Scientist: What surface of the target does the binder cover?

Colleague: A patch of strands and loops, with mixed charged and hydrophobic side chains, on a biotin/lipoyl attachment domain-containing protein from the Bacteroidota/Chlorobiota group. The structures and effects on binding all come from computation rather than experiment.

Scientist: The target sequence is MIELKPNQLVIDDTVYETKLTRKFRFRKKYEAPNPKHLNAFIPGVISDIYVKPGQHVKEGDKILILEAMKMKNTVTSEITGKVKEIKVTSGKMVTKNQLLIEFE

The starting antibody Fv, numbered sequentially along each chain, is VH: DVQLQESGPSLVKPSQTLSLTCSVTGDSIDDMVWSWIRKFPGNRLEYMGYVFPNGDTYYNPSLKSRISITRDTSKNQYYLDLNSVTTEDTATYYCANLMRGYWGQGTLVTVSA VL: DIVLTQSPATLSVTPGNSVSLSCRASQSVSEFLHWYQQKSHESPRLLIKYASTLQSGIPSRFSGSGSGTDFTLSINSVETEDFGMYFCQQNKSQLDTFGGGTKLEIK

A model of the two together, with the target as the first chain:
Amino acid sequence: MIELKPNQLVIDDTVYETKLTRKFRFRKKYEAPNPKHLNAFIPGVISDIYVKPGQHVKEGDKILILEAMKMKNTVTSEITGKVKEIKVTSGKMVTKNQLLIEFE
Amino acid sequence: DVQLQESGPSLVKPSQTLSLTCSVTGDSIDDMVWSWIRKFPGNRLEYMGYVFPNGDTYYNPSLKSRISITRDTSKNQYYLDLNSVTTEDTATYYCANLMRGYWGQGTLVTVSA
Amino acid sequence: DIVLTQSPATLSVTPGNSVSLSCRASQSVSEFLHWYQQKSHESPRLLIKYASTLQSGIPSRFSGSGSGTDFTLSINSVETEDFGMYFCQQNKSQLDTFGGGTKLEIK
Repeated sequence: MIELKPNQLVIDDTVYETKLTRKFRFRKKYEAPNPKHLNAFIPGVISDIYVKPGQHVKEGDKILILEAMKMKNTVTSEITGKVKEIKVTSGKMVTKNQLLIEFE
Repeated sequence: DVQLQESGPSLVKPSQTLSLTCSVTGDSIDDMVWSWIRKFPGNRLEYMGYVFPNGDTYYNPSLKSRISITRDTSKNQYYLDLNSVTTEDTATYYCANLMRGYWGQGTLVTVSA
Repeated sequence: DIVLTQSPATLSVTPGNSVSLSCRASQSVSEFLHWYQQKSHESPRLLIKYASTLQSGIPSRFSGSGSGTDFTLSINSVETEDFGMYFCQQNKSQLDTFGGGTKLEIK
């Protein structure tokens, strides 16, 4: 098995060095969402929180209300699990991707 | 407007089970956490336990062998059973939703022979 | 259990004066600390949620401050209707706990 260097491209069994390899080296910065974290999908204000630390929830269970643009968005759990910590309070402004709930 | 109303006996004999009902109007008990809290003579408050939206419960460890909280979502009611009471269980009992700041009016239960 | 210690146990005040009530937690509750008023023969009434947020319908002479372990409820220019018991409550942990209360009485 021949291992390619980061700045190399194979075309028809020939190894080439290209400027494109710099771009490919940095595309791996995307990280998968942490399944134990529930993050805000939009900025807004937390108006209601339905859960407590230690509560078992199922996928689809109501967690909190996020108000944005005069719309009340019901945020539901994406997993079945146990609430470890609530990172926000009612009335607090949150930003996109801010951690709201941590699961165990 | 949300209203919580406790109902049940005002006098219970030692060793019996204290049973109370909380009737809720203006909100659904399928949502949020609904609690039982008691206030002893001398103004000490104790959080007894609660029921989650999925029907699971949590009980204060000091009461865990004696307490049961149940609900009937079709009647929008939830219940407290406290077994094997003693005179130390004499208190005013409240149903509550602490996250919203809702409290019932309270019912005094006296445990006496 | 998170123990909440309220001080003073009793506070005597002449109407018109300002007062501060203390609640200290045995470990950090972050901002998960709430204040209630309870007058004789009445249910507790929520005044302040999450340390400093005034509940709707509560007069602006009430305010709260603090985070972590040290919290204060302030009443600016006490009115005769303000006399009664004041409790703090935390919901950081799975088991909610209450302070022992401060009695606010007329001097």

With that as the parent, what does light Q94Y/D96Y do?

Colleague: The mutant scores far below the parent. In CDR-L3, light Q94 rests against target G54 and light D96 forms a salt bridge with target K52. With both replaced by tyrosine, the model finds no reliable pose. Lost charge and added bulk are both plausible causes.

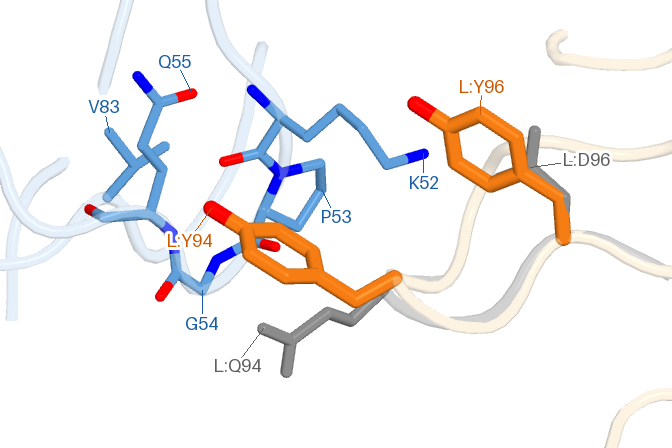
Light Q94Y/D96Y on the parent's pose near target K52, P53, G54 and Q55, with old side chains gray, new ones orange and target residues blue. In every panel, a dashed line is a polar contact in that particular model; only those that persist from model to model count as bonds in the text.

Scientist: What about light N91R/D96W?

Colleague: It is far less likely to bind, by the model. Light N91 only grazes target K52, and the mutant has no dependable pose. Removing the acid while adding an arginine near that lysine could turn attraction into repulsion.

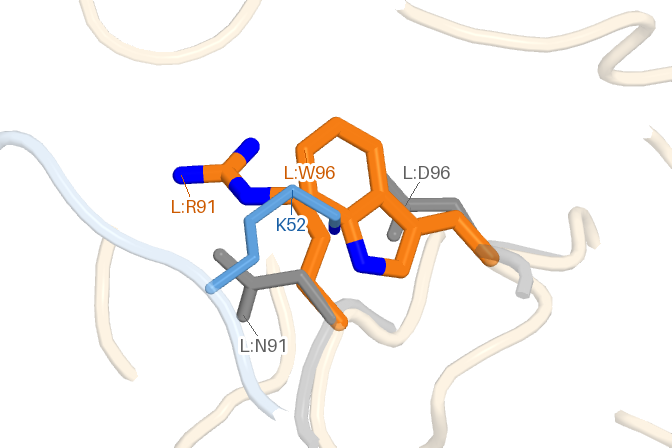
Light N91R/D96W, overlaid on the parent's pose beside target K52.

Scientist: And light D96I alone?

Colleague: It underperforms badly in silico, again without a trustworthy pose. Isoleucine cannot pair with the charge of target K52. Since nothing else is mutated, the salt bridge looks important for anchoring the complex.

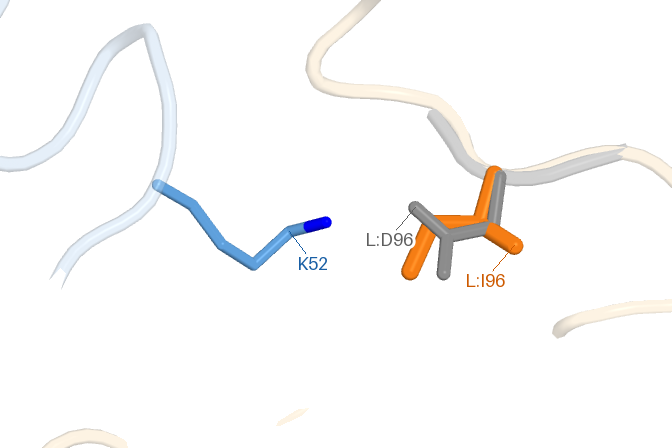
Light D96I, placed on the parent's pose next to target K52.

Scientist: How does heavy V33L fare?

Colleague: It scores above the parent and takes its place. In CDR-H1, leucine lies against target K52 as valine does. Nearby, heavy F52 gains contact with target V51, and heavy N54 a hydrogen bond to target D61. A lysine's stem is hydrophobic, so the longer leucine may fit it better and help seat CDR-H2.

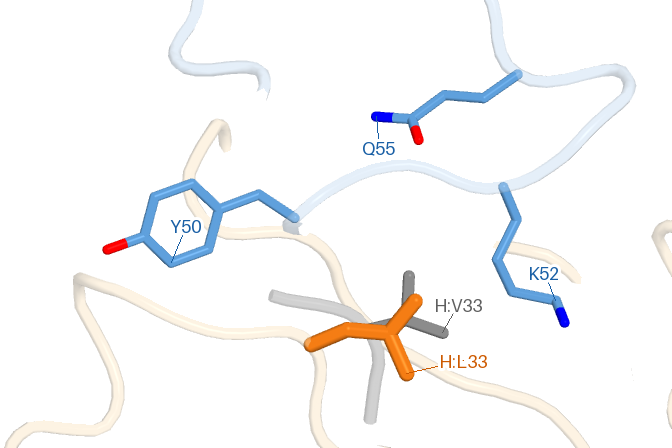
Heavy V33L with target Y50, K52 and Q55.

Scientist: Next is heavy L33A with light D96S.

Colleague: That mutant is less likely to bind, by the model. Both smaller residues hardly reach target K52, giving up the packing and the salt bridge. Light N91 now hydrogen-bonds to the lysine, apparently an inadequate substitute. Heavy F52 also leaves target V51, and light Q94 leaves target P53. The blame cannot be divided between the mutations.

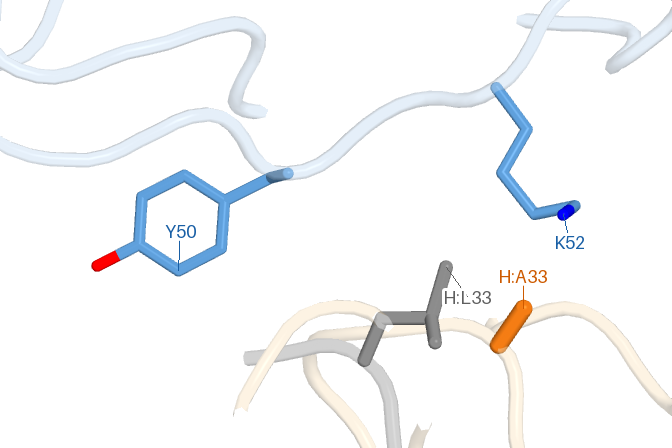
Heavy L33A with target Y50 and K52.

Scientist: What happens with light F32Y?

Colleague: It underperforms the parent in silico. This CDR-L1 phenylalanine sits against target I86 and T89. Tyrosine keeps the T89 contact but swaps packing on I86 for a hydrogen bond to its backbone, while light E31 loses a salt bridge to target K92. The new bond may not repay the cost of taking a hydroxyl out of water.

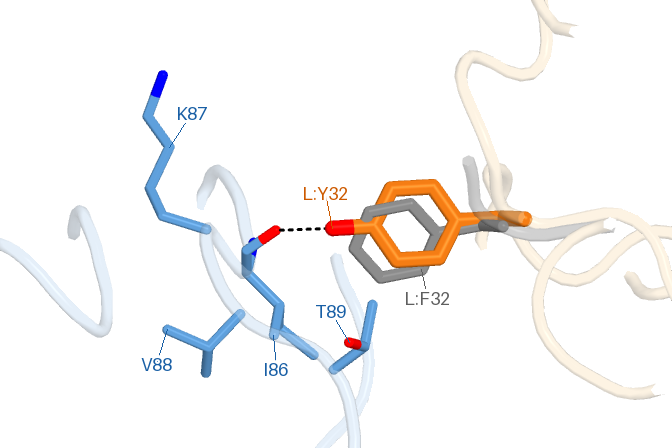
Light F32Y beside target I86, K87, V88 and T89.

Scientist: And light F32M/Q94V?

Colleague: This one scores far below the parent. Methionine still meets target I86 and T89, and valine, like glutamine, meets target P53 and G54. Heavy F52 slips off target V51, but the contacts do little to explain so large a drop.

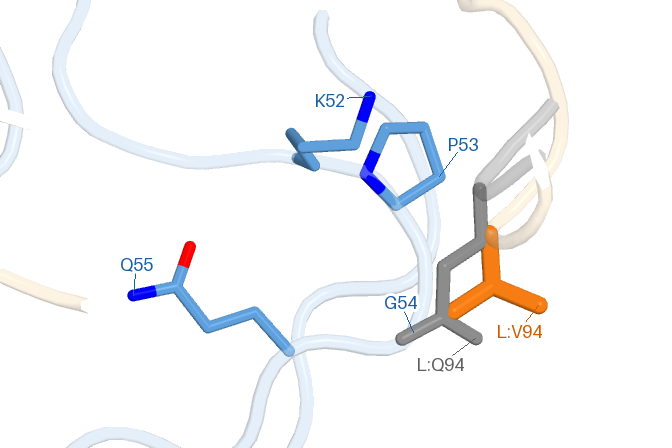
Light Q94V with target K52, P53, G54 and Q55.

Scientist: What does heavy M32R/M99D do?

Colleague: It outperforms the parent in silico, and both mutations carry forward. Heavy M32 lies on target Y50, whereas arginine makes a salt bridge to target D48. In CDR-H3, heavy M99 only brushes target I49, V51 and K52, whereas aspartate hydrogen-bonds to target S90. Light K49 and light Y50 gain hydrogen bonds to that serine too, and heavy N54 packs against target D61, though light F32 loses target I86. Heavy D99 sits near the like-charged target D48, which the arginine may offset. Credit belongs to the pair.

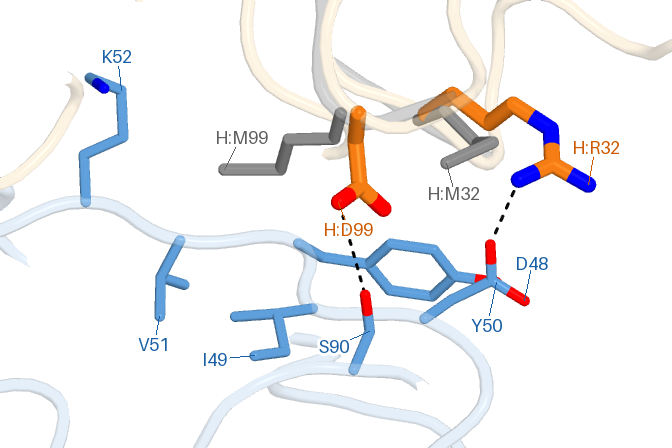
Heavy M32R/M99D with target D48, Y50, K52 and S90.

Scientist: How about heavy Y50W?

Colleague: By the model, it is less likely to bind than the new parent. In CDR-H2, tryptophan keeps tyrosine's contact with target K52 and adds target Q55, and light F32 regains target I86. However, target Y50 loses its hydrogen bond to the heavy D31 backbone and its contact with heavy P53, and light K49 lets go of target S90. The larger ring may nudge the interface out of alignment.

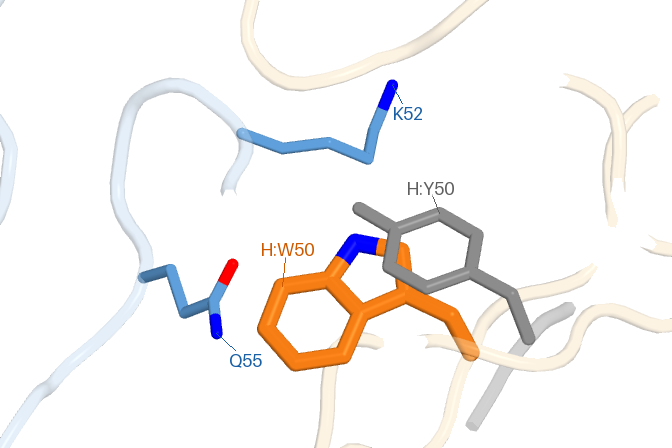
Heavy Y50W beside target K52 and Q55.

Scientist: And heavy Y50W together with light K92R?

Colleague: The combination scores below the parent. In CDR-L3, arginine keeps lysine's salt bridge to target E85 and adds packing there. Tryptophan again meets target K52 and Q55, and heavy N54 and D56 gain hydrogen bonds to target H56. Yet the same contacts with target Y50 disappear, as does heavy N54's packing against target D61. The shared losses point toward the tryptophan, leaving arginine's own effect unknown.

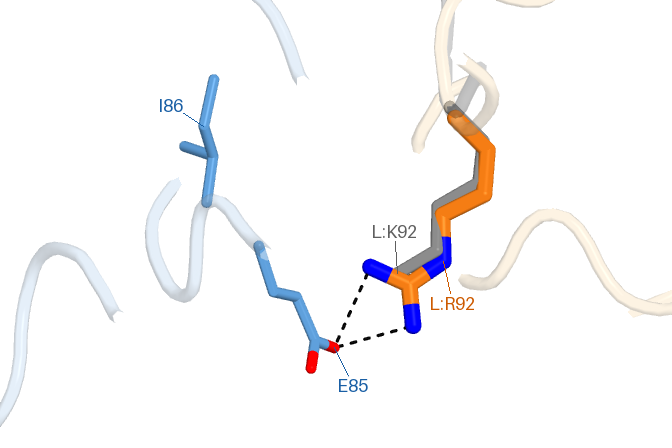
Light K92R with target E85 and I86.

Scientist: What about light Q94V alone?

Colleague: It underperforms in silico. Glutamine spans target P53 and G54, while valine reaches only P53. The short, branched side chain probably covers this turn less well. That may also contribute to the earlier light F32M/Q94V result, although valine keeps both contacts in that different background.

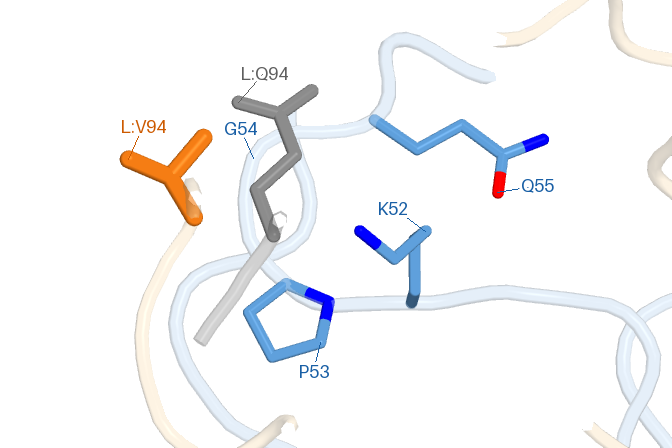
Light Q94V near target P53 and G54.

Scientist: Next, light Y50F/S93T?

Colleague: The model makes it less likely to bind. In CDR-L2, light Y50 lies against target T89 and S90 and hydrogen-bonds to the serine's side chain and backbone. Phenylalanine retains only T89. Light K49 also loses target S90 and light F32 loses target T89, though heavy D99 gains a hydrogen bond to the target I49 backbone. Like the serine it replaces, light T93 only skims the target, so the missing tyrosine hydroxyl is the likelier cause.

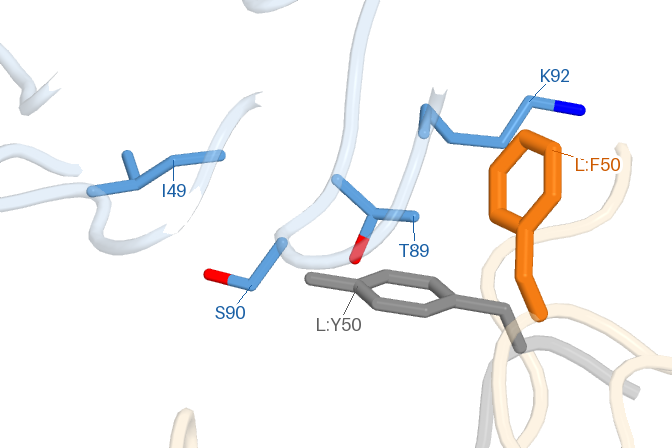
Light Y50F with target I49, T89, S90 and K92.

Scientist: How does heavy D31S with light E31Q do?

Colleague: It scores below the parent. Heavy D31 makes a salt bridge to target K62 and a backbone hydrogen bond to target Y50, whereas serine merely brushes Y50. Light Q31 rests on target T89 in place of glutamate's salt bridge to target K92, and heavy F52 leaves target V51. Neutralizing acids that face lysines plausibly hurts, though either mutation could dominate.

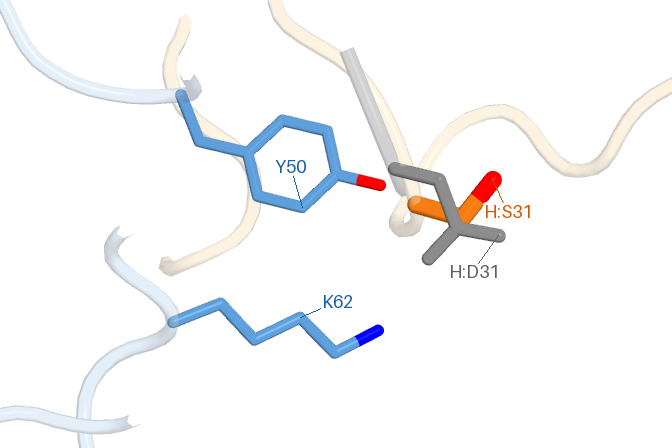
Heavy D31S with target Y50 and K62.

Scientist: And light S30N/S93A?

Colleague: This mutant is more likely to bind, by the model, and becomes the parent. Light S30 has no consistent contact, and asparagine just grazes target E85. Light A93 skims target K52, as serine does, plus P53. Heavy D31 trades its backbone hydrogen bond to target Y50 for packing, and light K92 loses its salt bridge to target E85. These contacts do not explain the gain.

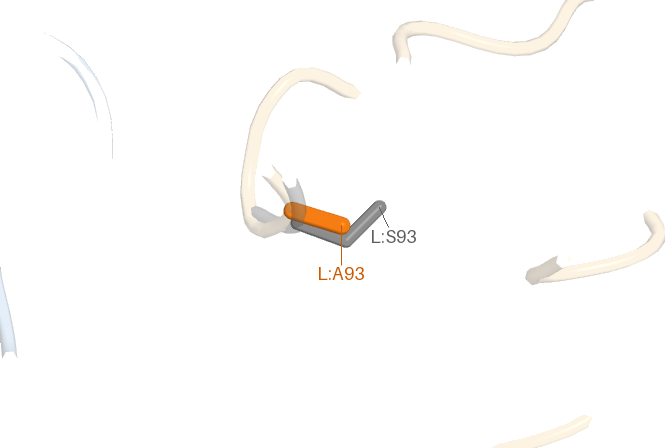
Light S93A, with no target residue close enough to be drawn.

Scientist: What does light E31H/Y50N do?

Colleague: It underperforms by a wide margin in silico. Light E31 rests on target T89 in this parent, but histidine makes no lasting contact. Light N50 touches and hydrogen-bonds to T89, yet loses all of tyrosine's hold on target S90. Heavy F52 gains target K52, while heavy D30 loses target K62 and heavy D31 and R32 lose target Y50. Asparagine may be too short to replace the ring, though histidine could share the blame.

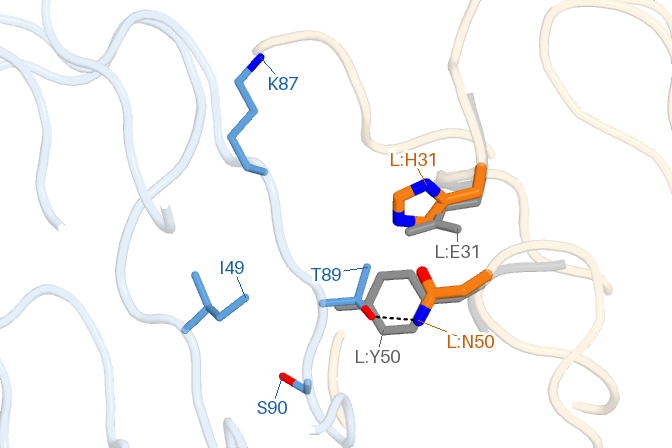
Light E31H/Y50N with target I49, K87, T89 and S90.

Scientist: What about heavy R100S with light N91V?

Colleague: It scores far below the parent. In CDR-H3, heavy R100 forms a salt bridge with target D48, despite the nearby positive charge of target K72. Serine makes no stable contact. Light V91, like asparagine, hardly meets target K52. Heavy P53 gains target K62, but heavy Y50 loses its hydrogen bond to target Q55, and heavy F52 leaves target V57 and D61. The lost salt bridge is the natural suspect, though it is not isolated.

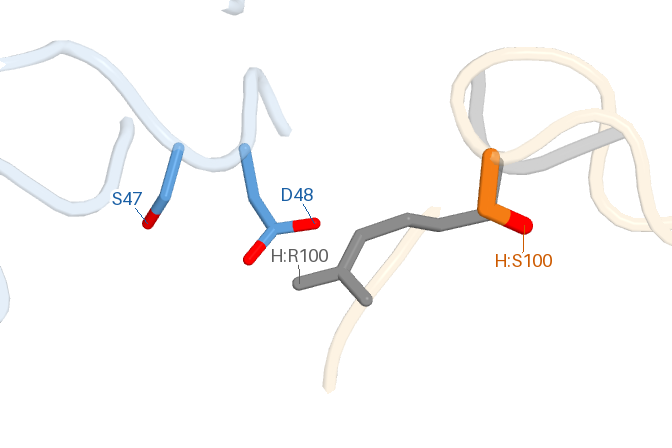
Heavy R100S beside target S47 and D48.

Scientist: And heavy F52E with light D96G?

Colleague: By the model, it is much less likely to bind. Heavy F52 covers target V51, Q55, V57 and D61. Glutamate keeps only Q55 and turns to target H56, hydrogen-bonding to its backbone. Glycine gives up the salt bridge to target K52, and neighboring heavy-chain contacts rearrange. An acid probably suits the valines and aspartate poorly, but losing light D96 could account for much of the drop.

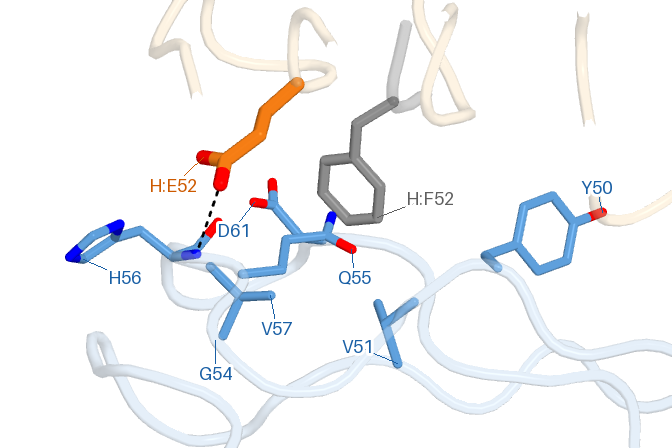
Heavy F52E with target V51, Q55, H56, V57 and D61.

Scientist: Which design is best overall?

Colleague: The one carrying heavy M32R/V33L/M99D and light S30N/S93A. It scores far above the starting design and has a confidently predicted interface.

Its sequence is VH: DVQLQESGPSLVKPSQTLSLTCSVTGDSIDDRLWSWIRKFPGNRLEYMGYVFPNGDTYYNPSLKSRISITRDTSKNQYYLDLNSVTTEDTATYYCANLDRGYWGQGTLVTVSA VL: DIVLTQSPATLSVTPGNSVSLSCRASQSVNEFLHWYQQKSHESPRLLIKYASTLQSGIPSRFSGSGSGTDFTLSINSVETEDFGMYFCQQNKAQLDTFGGGTKLEIK

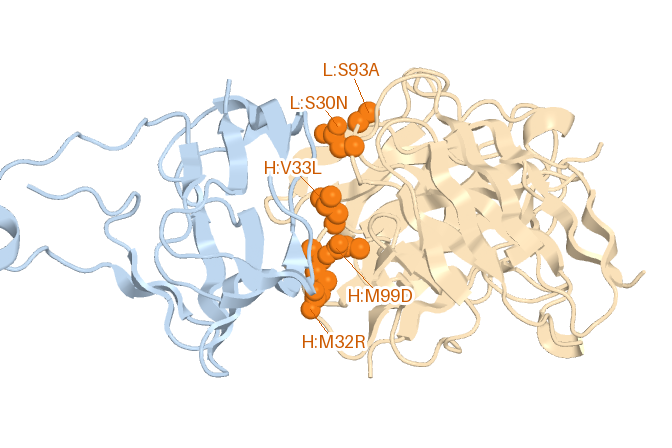
The whole final complex, with the target pale blue, the binder pale orange and side chains that differ from the start as orange spheres.

Scientist: So what does this target want from a binder?

Colleague: The predictions favor surrounding target K52, with an acid at light 96 for its charge and heavy L33 and Y50 against its stem. They favor arginines at heavy 32 and 100 facing target D48, an acid at heavy 31 for target K62, and hydrogen bonds to target S90 from heavy D99, light K49 and light Y50. Phenylalanine suits heavy 52, over target V51 and V57, and light 32, over target I86 and T89. Glutamine suits light 94, across target P53 and G54. Several of these preferences rest on paired mutations.

Above all, the predictions argue against replacing light D96. They also disfavor tryptophan at heavy 50, tyrosine at light 32, valine at light 94 and giving up the tyrosine at light 50. Here, an added contact is often predicted to be worth less than the ones it displaces.